Designing a minibinder against a bacterial DUF1398 domain-containing protein

The target is a bacterial DUF1398 domain-containing protein, with this sequence: MNAIELVQGAMKKAEKIRPKVGGFPYLAECMREAGVLKNVWTLPVGQSTFWTSAGVISVTNSPMVSGFHEVPVFDQEALIKALRADQAGQTTFPEFLSATWEAGVISYEADFSERKVTYLGSQGESYVEAYPAVEIH

Our 75-residue binder starts as: RKEEIIRRIRELIEMLARLAEEGDREGFREVYFEIFDAIEELVEEDDSPETEELLQQFLRRMIQLYAQAYSMSPR

In silico complex, binder last:
Amino acid sequence: MNAIELVQGAMKKAEKIRPKVGGFPYLAECMREAGVLKNVWTLPVGQSTFWTSAGVISVTNSPMVSGFHEVPVFDQEALIKALRADQAGQTTFPEFLSATWEAGVISYEADFSERKVTYLGSQGESYVEAYPAVEIH
Amino acid sequence: RKEEIIRRIRELIEMLARLAEEGDREGFREVYFEIFDAIEELVEEDDSPETEELLQQFLRRMIQLYAQAYSMSPR
Repeated sequence: MNAIELVQGAMKKAEKIRPKVGGFPYLAECMREAGVLKNVWTLPVGQSTFWTSAGVISVTNSPMVSGFHEVPVFDQEALIKALRADQAGQTTFPEFLSATWEAGVISYEADFSERKVTYLGSQGESYVEAYPAVEIH
Repeated sequence: RKEEIIRRIRELIEMLARLAEEGDREGFREVYFEIFDAIEELVEEDDSPETEELLQQFLRRMIQLYAQAYSMSPR
């Protein structure tokens, strides 16, 4: 199986079993089981890159902000507020991405083996959240 | 027959994109699995290199739409 098929298989399995709220740990465990090592979102373009045992694929989207711009200053309190709103099901994913950009996040990485998500600012700032292992069988 | 299945998949993918944009999670999920059923039908009909390349294009689009809809947020 190639990298596209690994990622797609993981997403398909996750969609069958994930709850409507609190579903990320289930998606992440499906990714880990499939051999997807990590996923990185790069802002503001909203690029998503998957590192897999079968290669690396990148999904490009319409940029959230086009043209010349300055990166917002990292604001951990604003980031946490955005995270909690999204975790409560209060935002769409595009709204979440926009809020994280406005909080000064330039990228974030889900590490599926360590079960951590790391949010990075432009001046070396970081914020890390762990998520639990879950059963997907 | 092959062409009809392909047209169906394209229509379903357009519907999936609209459902993702609207935030219709139940509709998205239903159409998402409908597309895979149609893909299975296509693969059974034809396994040519041309069809395989088209399948890879559909899968890339499906990954894009799923990621945009609700993938890598830690929730």

Every structure here, and every gain, loss or tie, is a computational estimate, not a measurement.

We begin with R29Y in the binder's second helix, and I63Y and Y66F in its third. R29 hydrogen-bonds to the backbone of target E15, I63 rests against target I4, V7, Q8 and M11, and Y66 hydrogen-bonds to target E15 and R18. The variant ranks far lower than the start. The model cannot place it reliably, so we have no new contacts to interpret and cannot single out a mutation.

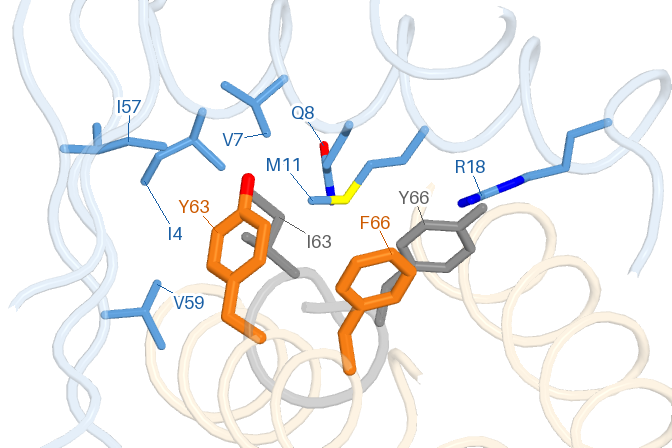
I63Y and Y66F near target I4, V7, Q8, M11 and R18, with old side chains gray, new ones orange and target residues blue. Only one of the repeated predictions is pictured each time, with dashes for its possible hydrogen bonds; the text follows the consensus of the predictions, so the two can differ.

From the start again, take Y32M and F33H in helix 2. Y32 hydrogen-bonds to target Q8 and leans on K12 and E15, while F33 covers target E15 and K16. This pair ranks lower. M32 touches M11 and E15 but loses the Q8 bond, and H33 bonds to the E15 backbone. Perhaps histidine covers the carbon stems of these charged residues less well.

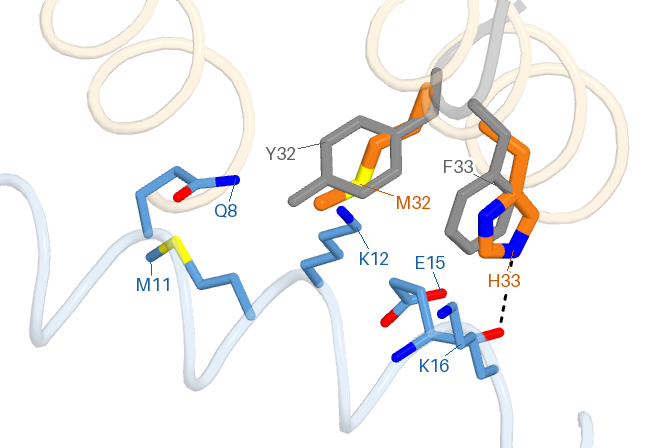
Y32M and F33H with target Q8, M11, K12, E15 and K16.

Next come Q56V in helix 3 and P74I in the binder's tail. Q56 hydrogen-bonds to target N2 and E5, and P74 nestles among target F24, L83, V117 and Y119. Again the result ranks lower. V56 only grazes I4, and I74 keeps just F24. Proline's rigid ring may help seat the tail, though either mutation could be responsible.

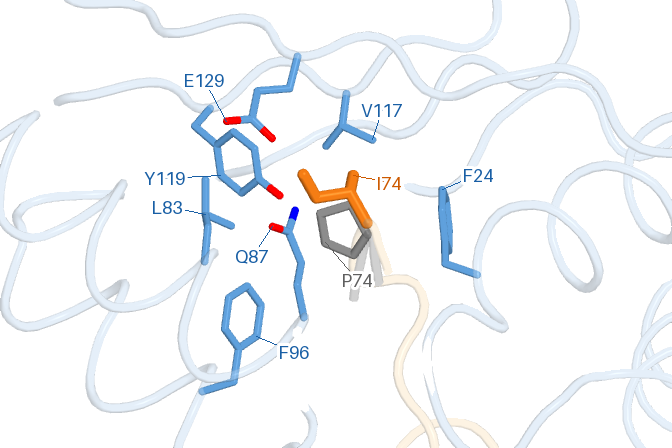
P74I with target F24, L83, Q87, F96, V117 and Y119.

Now consider F33L with R75L. F33 lies over target E15 and K16, and the terminal R75 pairs its backbone with target G23 and F24. The variant ranks below the start. L33 retains only K16, while L75 loses the backbone bonds and merely brushes the surface. A loosened tail is one plausible explanation.

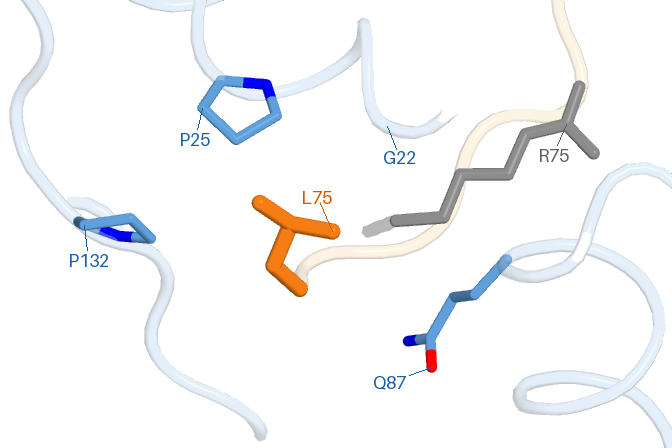
R75L near target G22, P25, Q87 and P132, with the old binder laid onto the new pose.

Q56M, L59V and Q64P all fall in helix 3. Q56 bonds to target N2 and E5, L59 touches target Q8, and Q64 bonds to the backbone of target T60. Together they rank lower, so the start remains the best design so far. M56 rests on I4 and V59 still reaches Q8, but the hydrogen bonds from positions 56 and 64 are gone. Proline may also distort the helix.

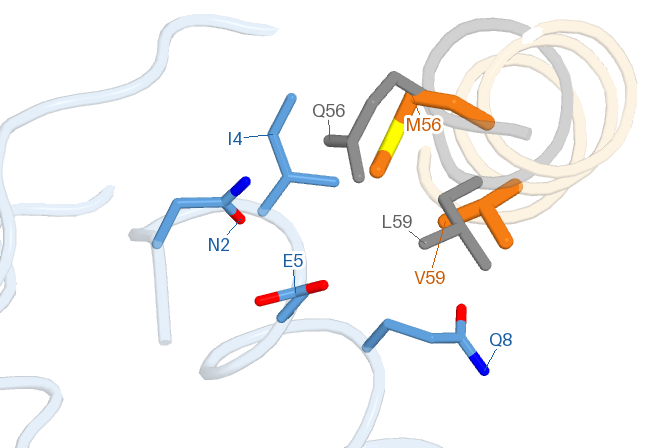
Q56M and L59V with target N2, I4, E5 and Q8.

Staying in that helix, we try L59R and Y66H. L59 meets target Q8, while Y66 lies against target M11 and L27 and bonds to E15 and R18. This variant ranks higher and becomes the best design so far. R59 adds a hydrogen bond to Q8 and contact with I4. H66 keeps M11 and the E15 bond, and binder E26 switches its salt bridge from target K20 to R18. The added bond or the smaller ring could explain the gain.

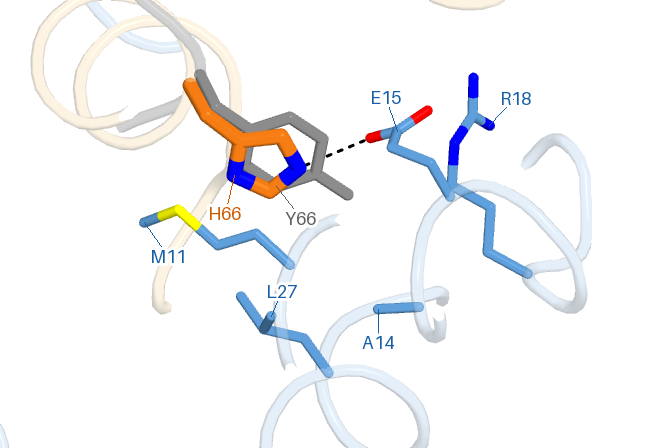
Y66H with target M11, A14, E15, R18 and L27.

On that new background come E22K and R29F. E22, in helix 1, only skims target T92, whereas R29 bonds to the backbone of target E15 and K16. The ranking is far lower. K22 makes no lasting contact, F29 simply lies against E15, and binder E26 loses its salt bridge. Phenylalanine cannot donate side-chain hydrogen bonds, which makes R29F the likelier cause.

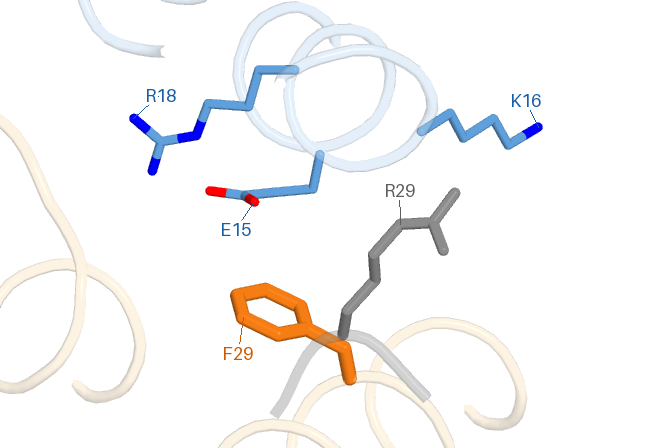
R29F with target E15, K16 and R18.

The next pair is A67L, in helix 3, and S71G, just beyond it. A67 scarcely reaches target M11, W41 and F93, and S71 hydrogen-bonds to target D86. The pair ranks higher, and we carry both forward. L67 now sits against target M11, W41, F50 and V59, apparently filling hydrophobic space that alanine left open. G71 gives up the D86 bond but may let the tail turn more easily.

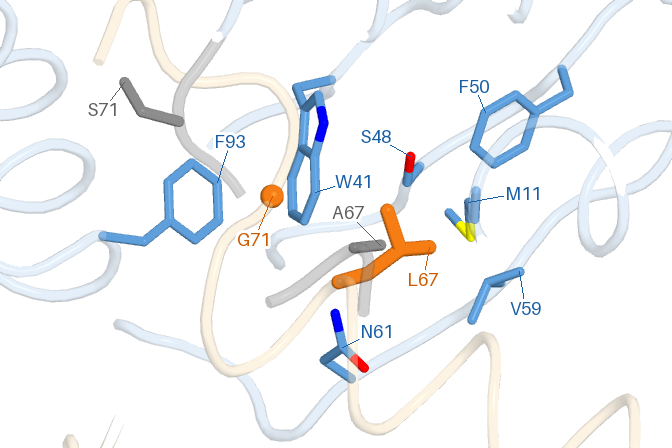
A67L and S71G with target M11, W41, S48, F50, V59 and F93.

What about R59K and Y70F, both in helix 3? R59 touches target I4 and bonds to Q8, while Y70 makes only glancing contact with target F93. The ranking is essentially unchanged, and neither is kept. K59 forms a salt bridge with target E5, and F70 remains as peripheral as the tyrosine. An added charge pair evidently need not improve a design.

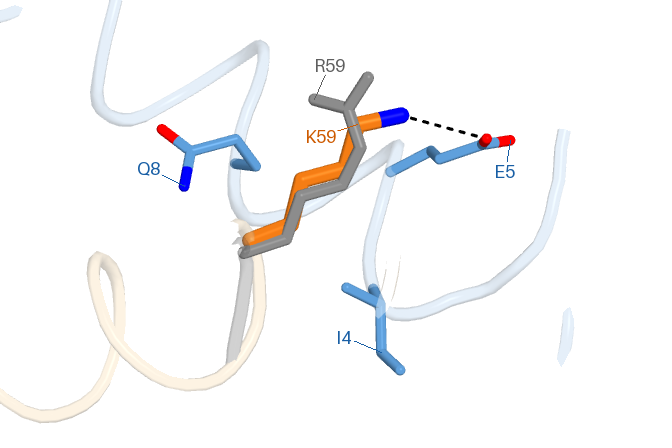
R59K with target I4, E5 and Q8.

Back in helix 2, we combine R29K, Y32F and F33V. R29 bonds to the backbone of target E15, Y32 leans on target K12 and E15, and F33 spans K12, E15 and K16. This set ranks lower. F32 touches M11 and E15, and V33 keeps E15 and K16. K29 preserves the positive charge but loses the backbone bond, hinting that charge alone cannot replace arginine.

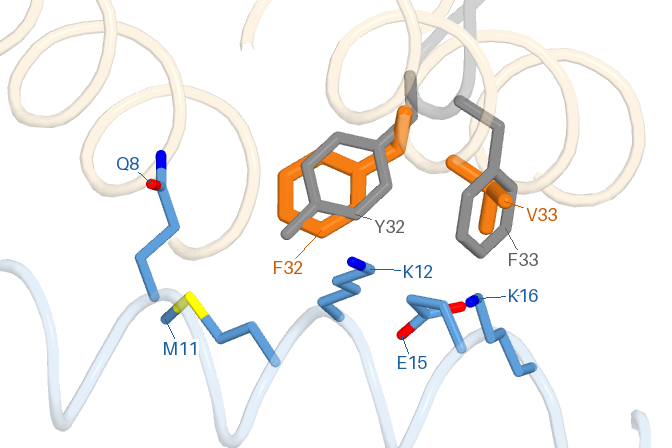
Y32F and F33V with target Q8, M11, K12, E15 and K16.

Now F33L is joined by R59A and A69V in helix 3. F33 covers target K12, E15 and K16, R59 bonds to target Q8, and A69 lies at the edge of target F93 and P94. The combination ranks higher and is our new best design so far. L33 keeps E15 and K16, A59 and V69 hardly engage the target, and binder R29 gains a bond to the backbone of target R18. The mutated residues' own contacts do not explain the gain. We do learn that R59's bond is dispensable, and that the earlier F33L setback may have come from R75L.

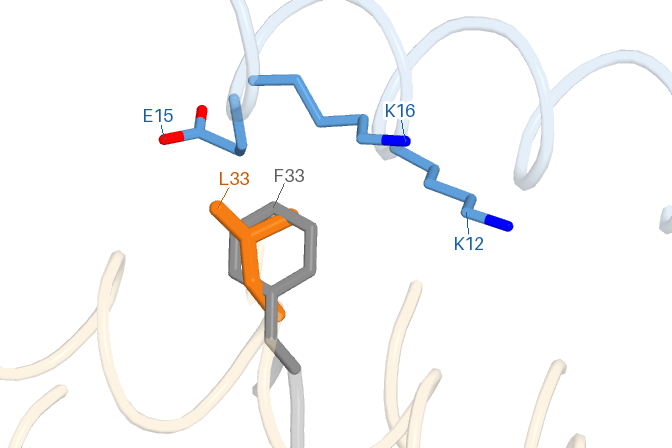
F33L with target K12, E15 and K16.

From here we try L33I and Q56L. L33 rests on target E15 and K16, and Q56 bonds to target N2 and E5. The variant ranks level with the best design so far, which stays. I33 makes the same contacts, while L56 trades hydrogen bonds for packing against I4 and E5. So the lost Q56 bonds may not explain the earlier declines.

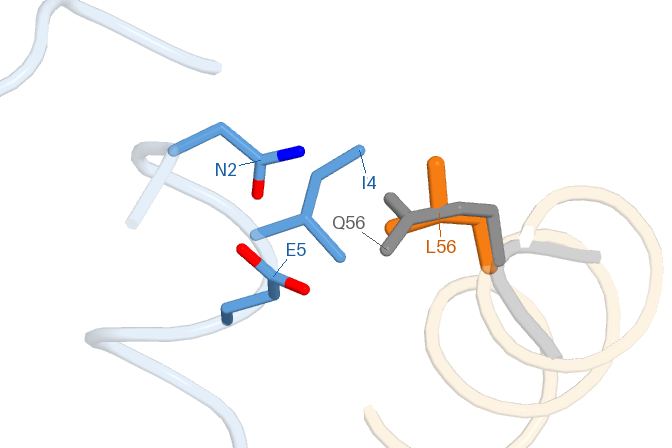
Q56L with target N2, I4 and E5.

Next, E40Y in helix 2 accompanies I63Y. E40 has no consistent partner on the target, while I63 fits against target I4, V7, Q8 and M11. This ranks far lower, and no dependable binding arrangement is predicted. Both variants carrying I63Y have behaved this way, suggesting that tyrosine is too bulky here.

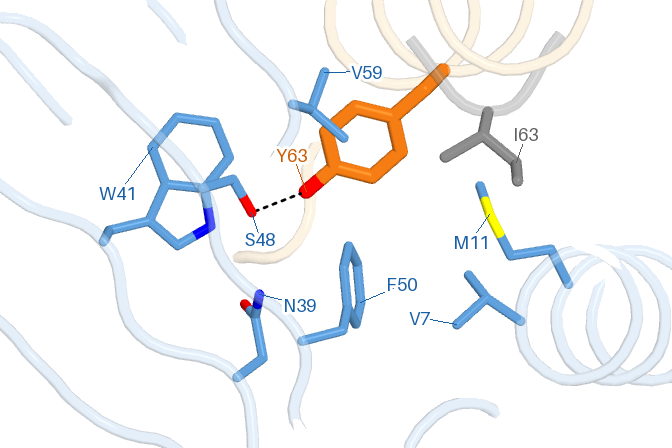
I63Y near target V7, M11, N39, W41, F50 and V59.

Then we have R25D in helix 2 with L67V. R25 only brushes target R18, D86, T91 and F93, whereas L67 contacts target M11, W41, F50 and V59. The ranking holds about steady, and we keep neither. D25 has no stable contact, and V67 sits against W41, S48 and F50. A smaller branched side chain seems adequate for this patch.

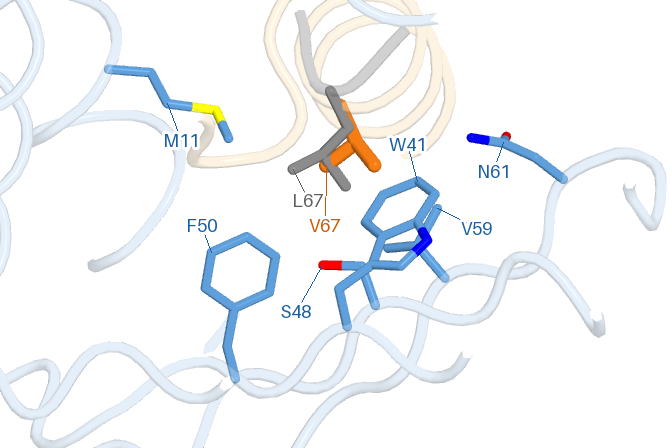
L67V with target M11, W41, S48, F50 and V59.

E40Y returns, this time with S73K in the tail. E40 stays clear of the target, and S73 bonds to target D86 beside F93 and F96. The result is a tie, leaving the best design so far in place. Y40 remains unengaged, while K73 forms a salt bridge with D86 and reaches target Y108. Since E40Y is tolerated here, I63Y probably caused the large drop when they were paired.

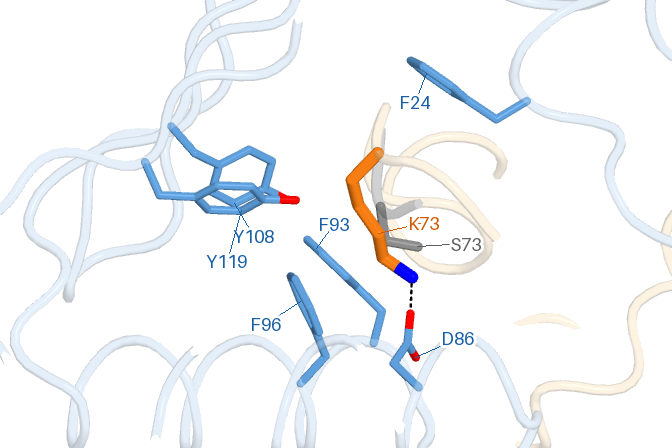
S73K with target F24, D86, F93, F96 and Y108.

Now take E26W and R29E in helix 2, with I63M. E26 forms a salt bridge with target R18, R29 bonds to the backbone of target E15 and R18, and I63 lies against target I4, V7, Q8 and M11. The variant ranks far lower. W26 only rests on K20, and M63 exchanges Q8 for I57. E29 pairs with K20 but loses the backbone bonds and brings negative charge near E15. That repulsion is a plausible cause, though all three mutations may contribute.

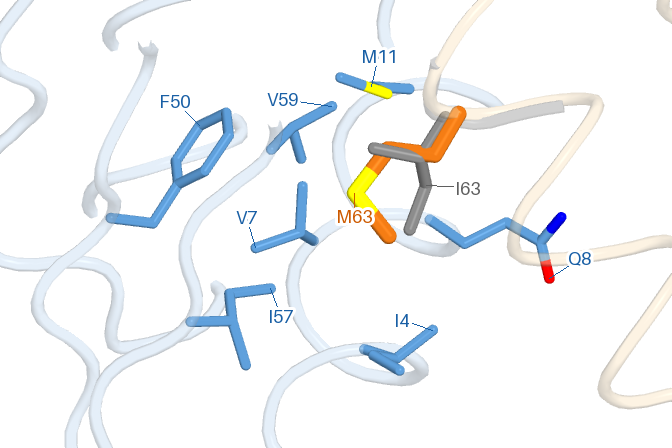
I63M with target I4, V7, Q8, M11 and I57.

Y32F and S73G each remove a hydroxyl group. Y32 contacts target M11 and E15, and S73 bonds to target D86. The ranking barely moves, and neither is adopted. F32 keeps the same partners, while G73 loses the bond and only skirts the nearby aromatic residues. Neither hydroxyl appears essential.

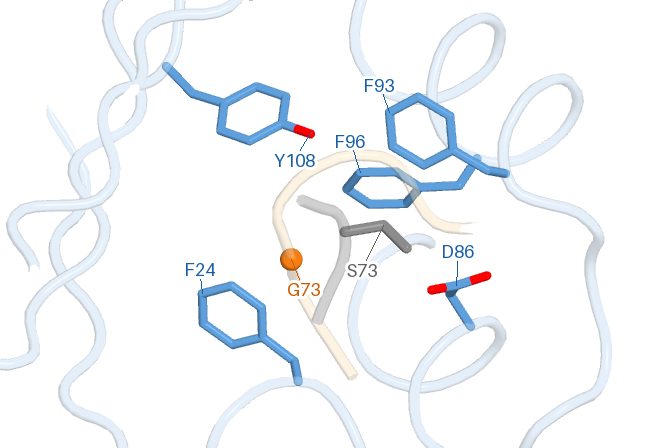
S73G with target F24, D86, F93, F96 and Y108.

We turn to E26S and, in the tail, M72F. E26 pairs with target R18, and M72 tucks among target F24, L27, N39 and F50. This variant ranks about the same and is set aside. S26 loses contact, while F72 additionally reaches target M31 and F112. The pocket seems to accept a ring, though better packing could be offsetting the lost salt bridge.

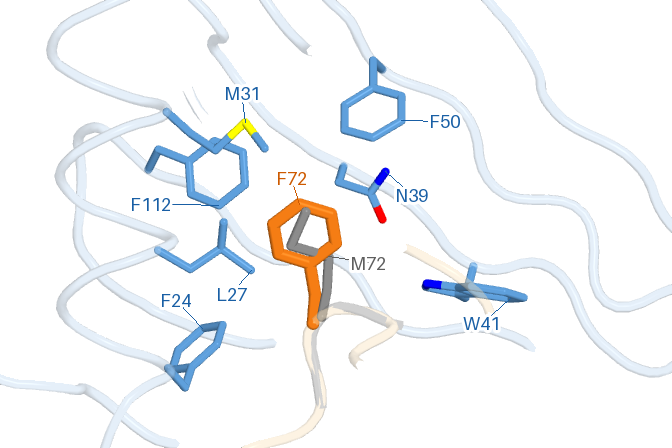
M72F with target F24, L27, M31, N39, F50 and F112.

Consider R29D, E40L and G71A. R29 bonds to the backbone of target E15 and R18, E40 has no regular contact, and the backbone of G71 bonds to target W41 and Y108. Together these rank far lower. L40 stays unengaged, and A71 touches F93 but loses those backbone bonds. D29 loses its bonds too and puts an acid beside E15. Either repulsion or an altered tail turn could account for the fall.

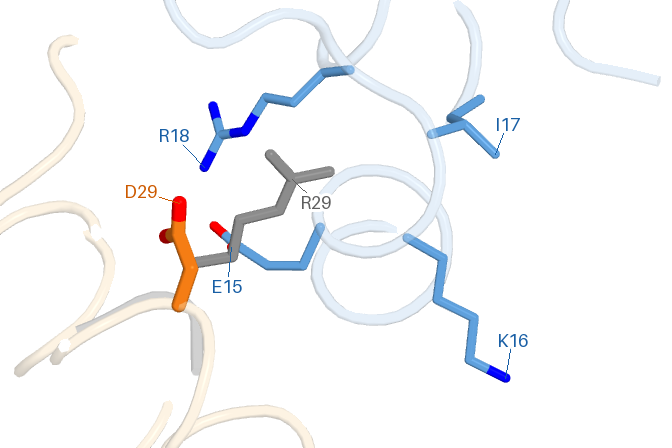
R29D with target E15, K16, I17 and R18.

The best design overall, then, carries F33L, L59A, Y66H, A67L, A69V and S71G. It ranks far higher than the start and has a confidently predicted interface, although whether it really binds is unknown.

Its sequence is: RKEEIIRRIRELIEMLARLAEEGDREGFREVYLEIFDAIEELVEEDDSPETEELLQQFARRMIQLHLQVYGMSPR

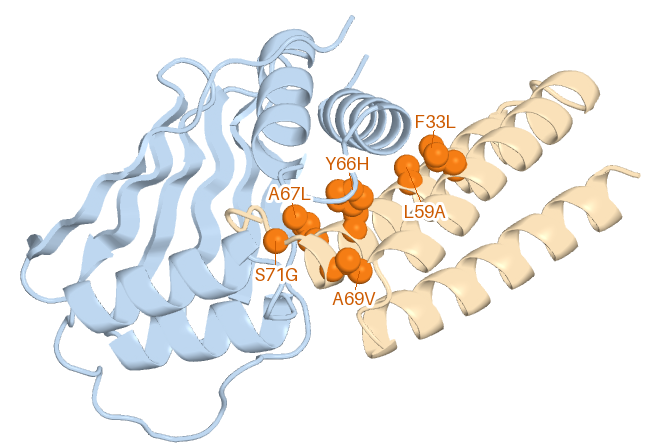
The final complex, with the target pale blue, the binder pale orange and side chains that differ from the start as orange spheres.

So what does this target want? The predictions favor a hydrophobic center on the binder's third helix: isoleucine at 63 against target I4, V7 and M11, and leucine or valine at 67 against target W41 and F50. Beside them, histidine at 66 touches target M11 while hydrogen-bonding to E15.

On helix 2, they favor arginine at 29, bonding to the target backbone around E15 and R18. Every variant that replaced it ranked lower, though always with other mutations present. Binder position 32 suits tyrosine or phenylalanine, and 33 suits leucine or isoleucine over the stems of target E15 and K16.

In the tail, they favor glycine at 71, methionine or phenylalanine at 72 in the pocket by target F24 and L27, and keeping P74 and R75 near target D86 and Q87. Binder positions 40, 59 and 73 look more forgiving, and new salt bridges from 59 or 73 bring no evident gain. The predictions argue against tyrosine at 63, an acidic or aromatic residue at 29 and, less firmly, proline within helix 3.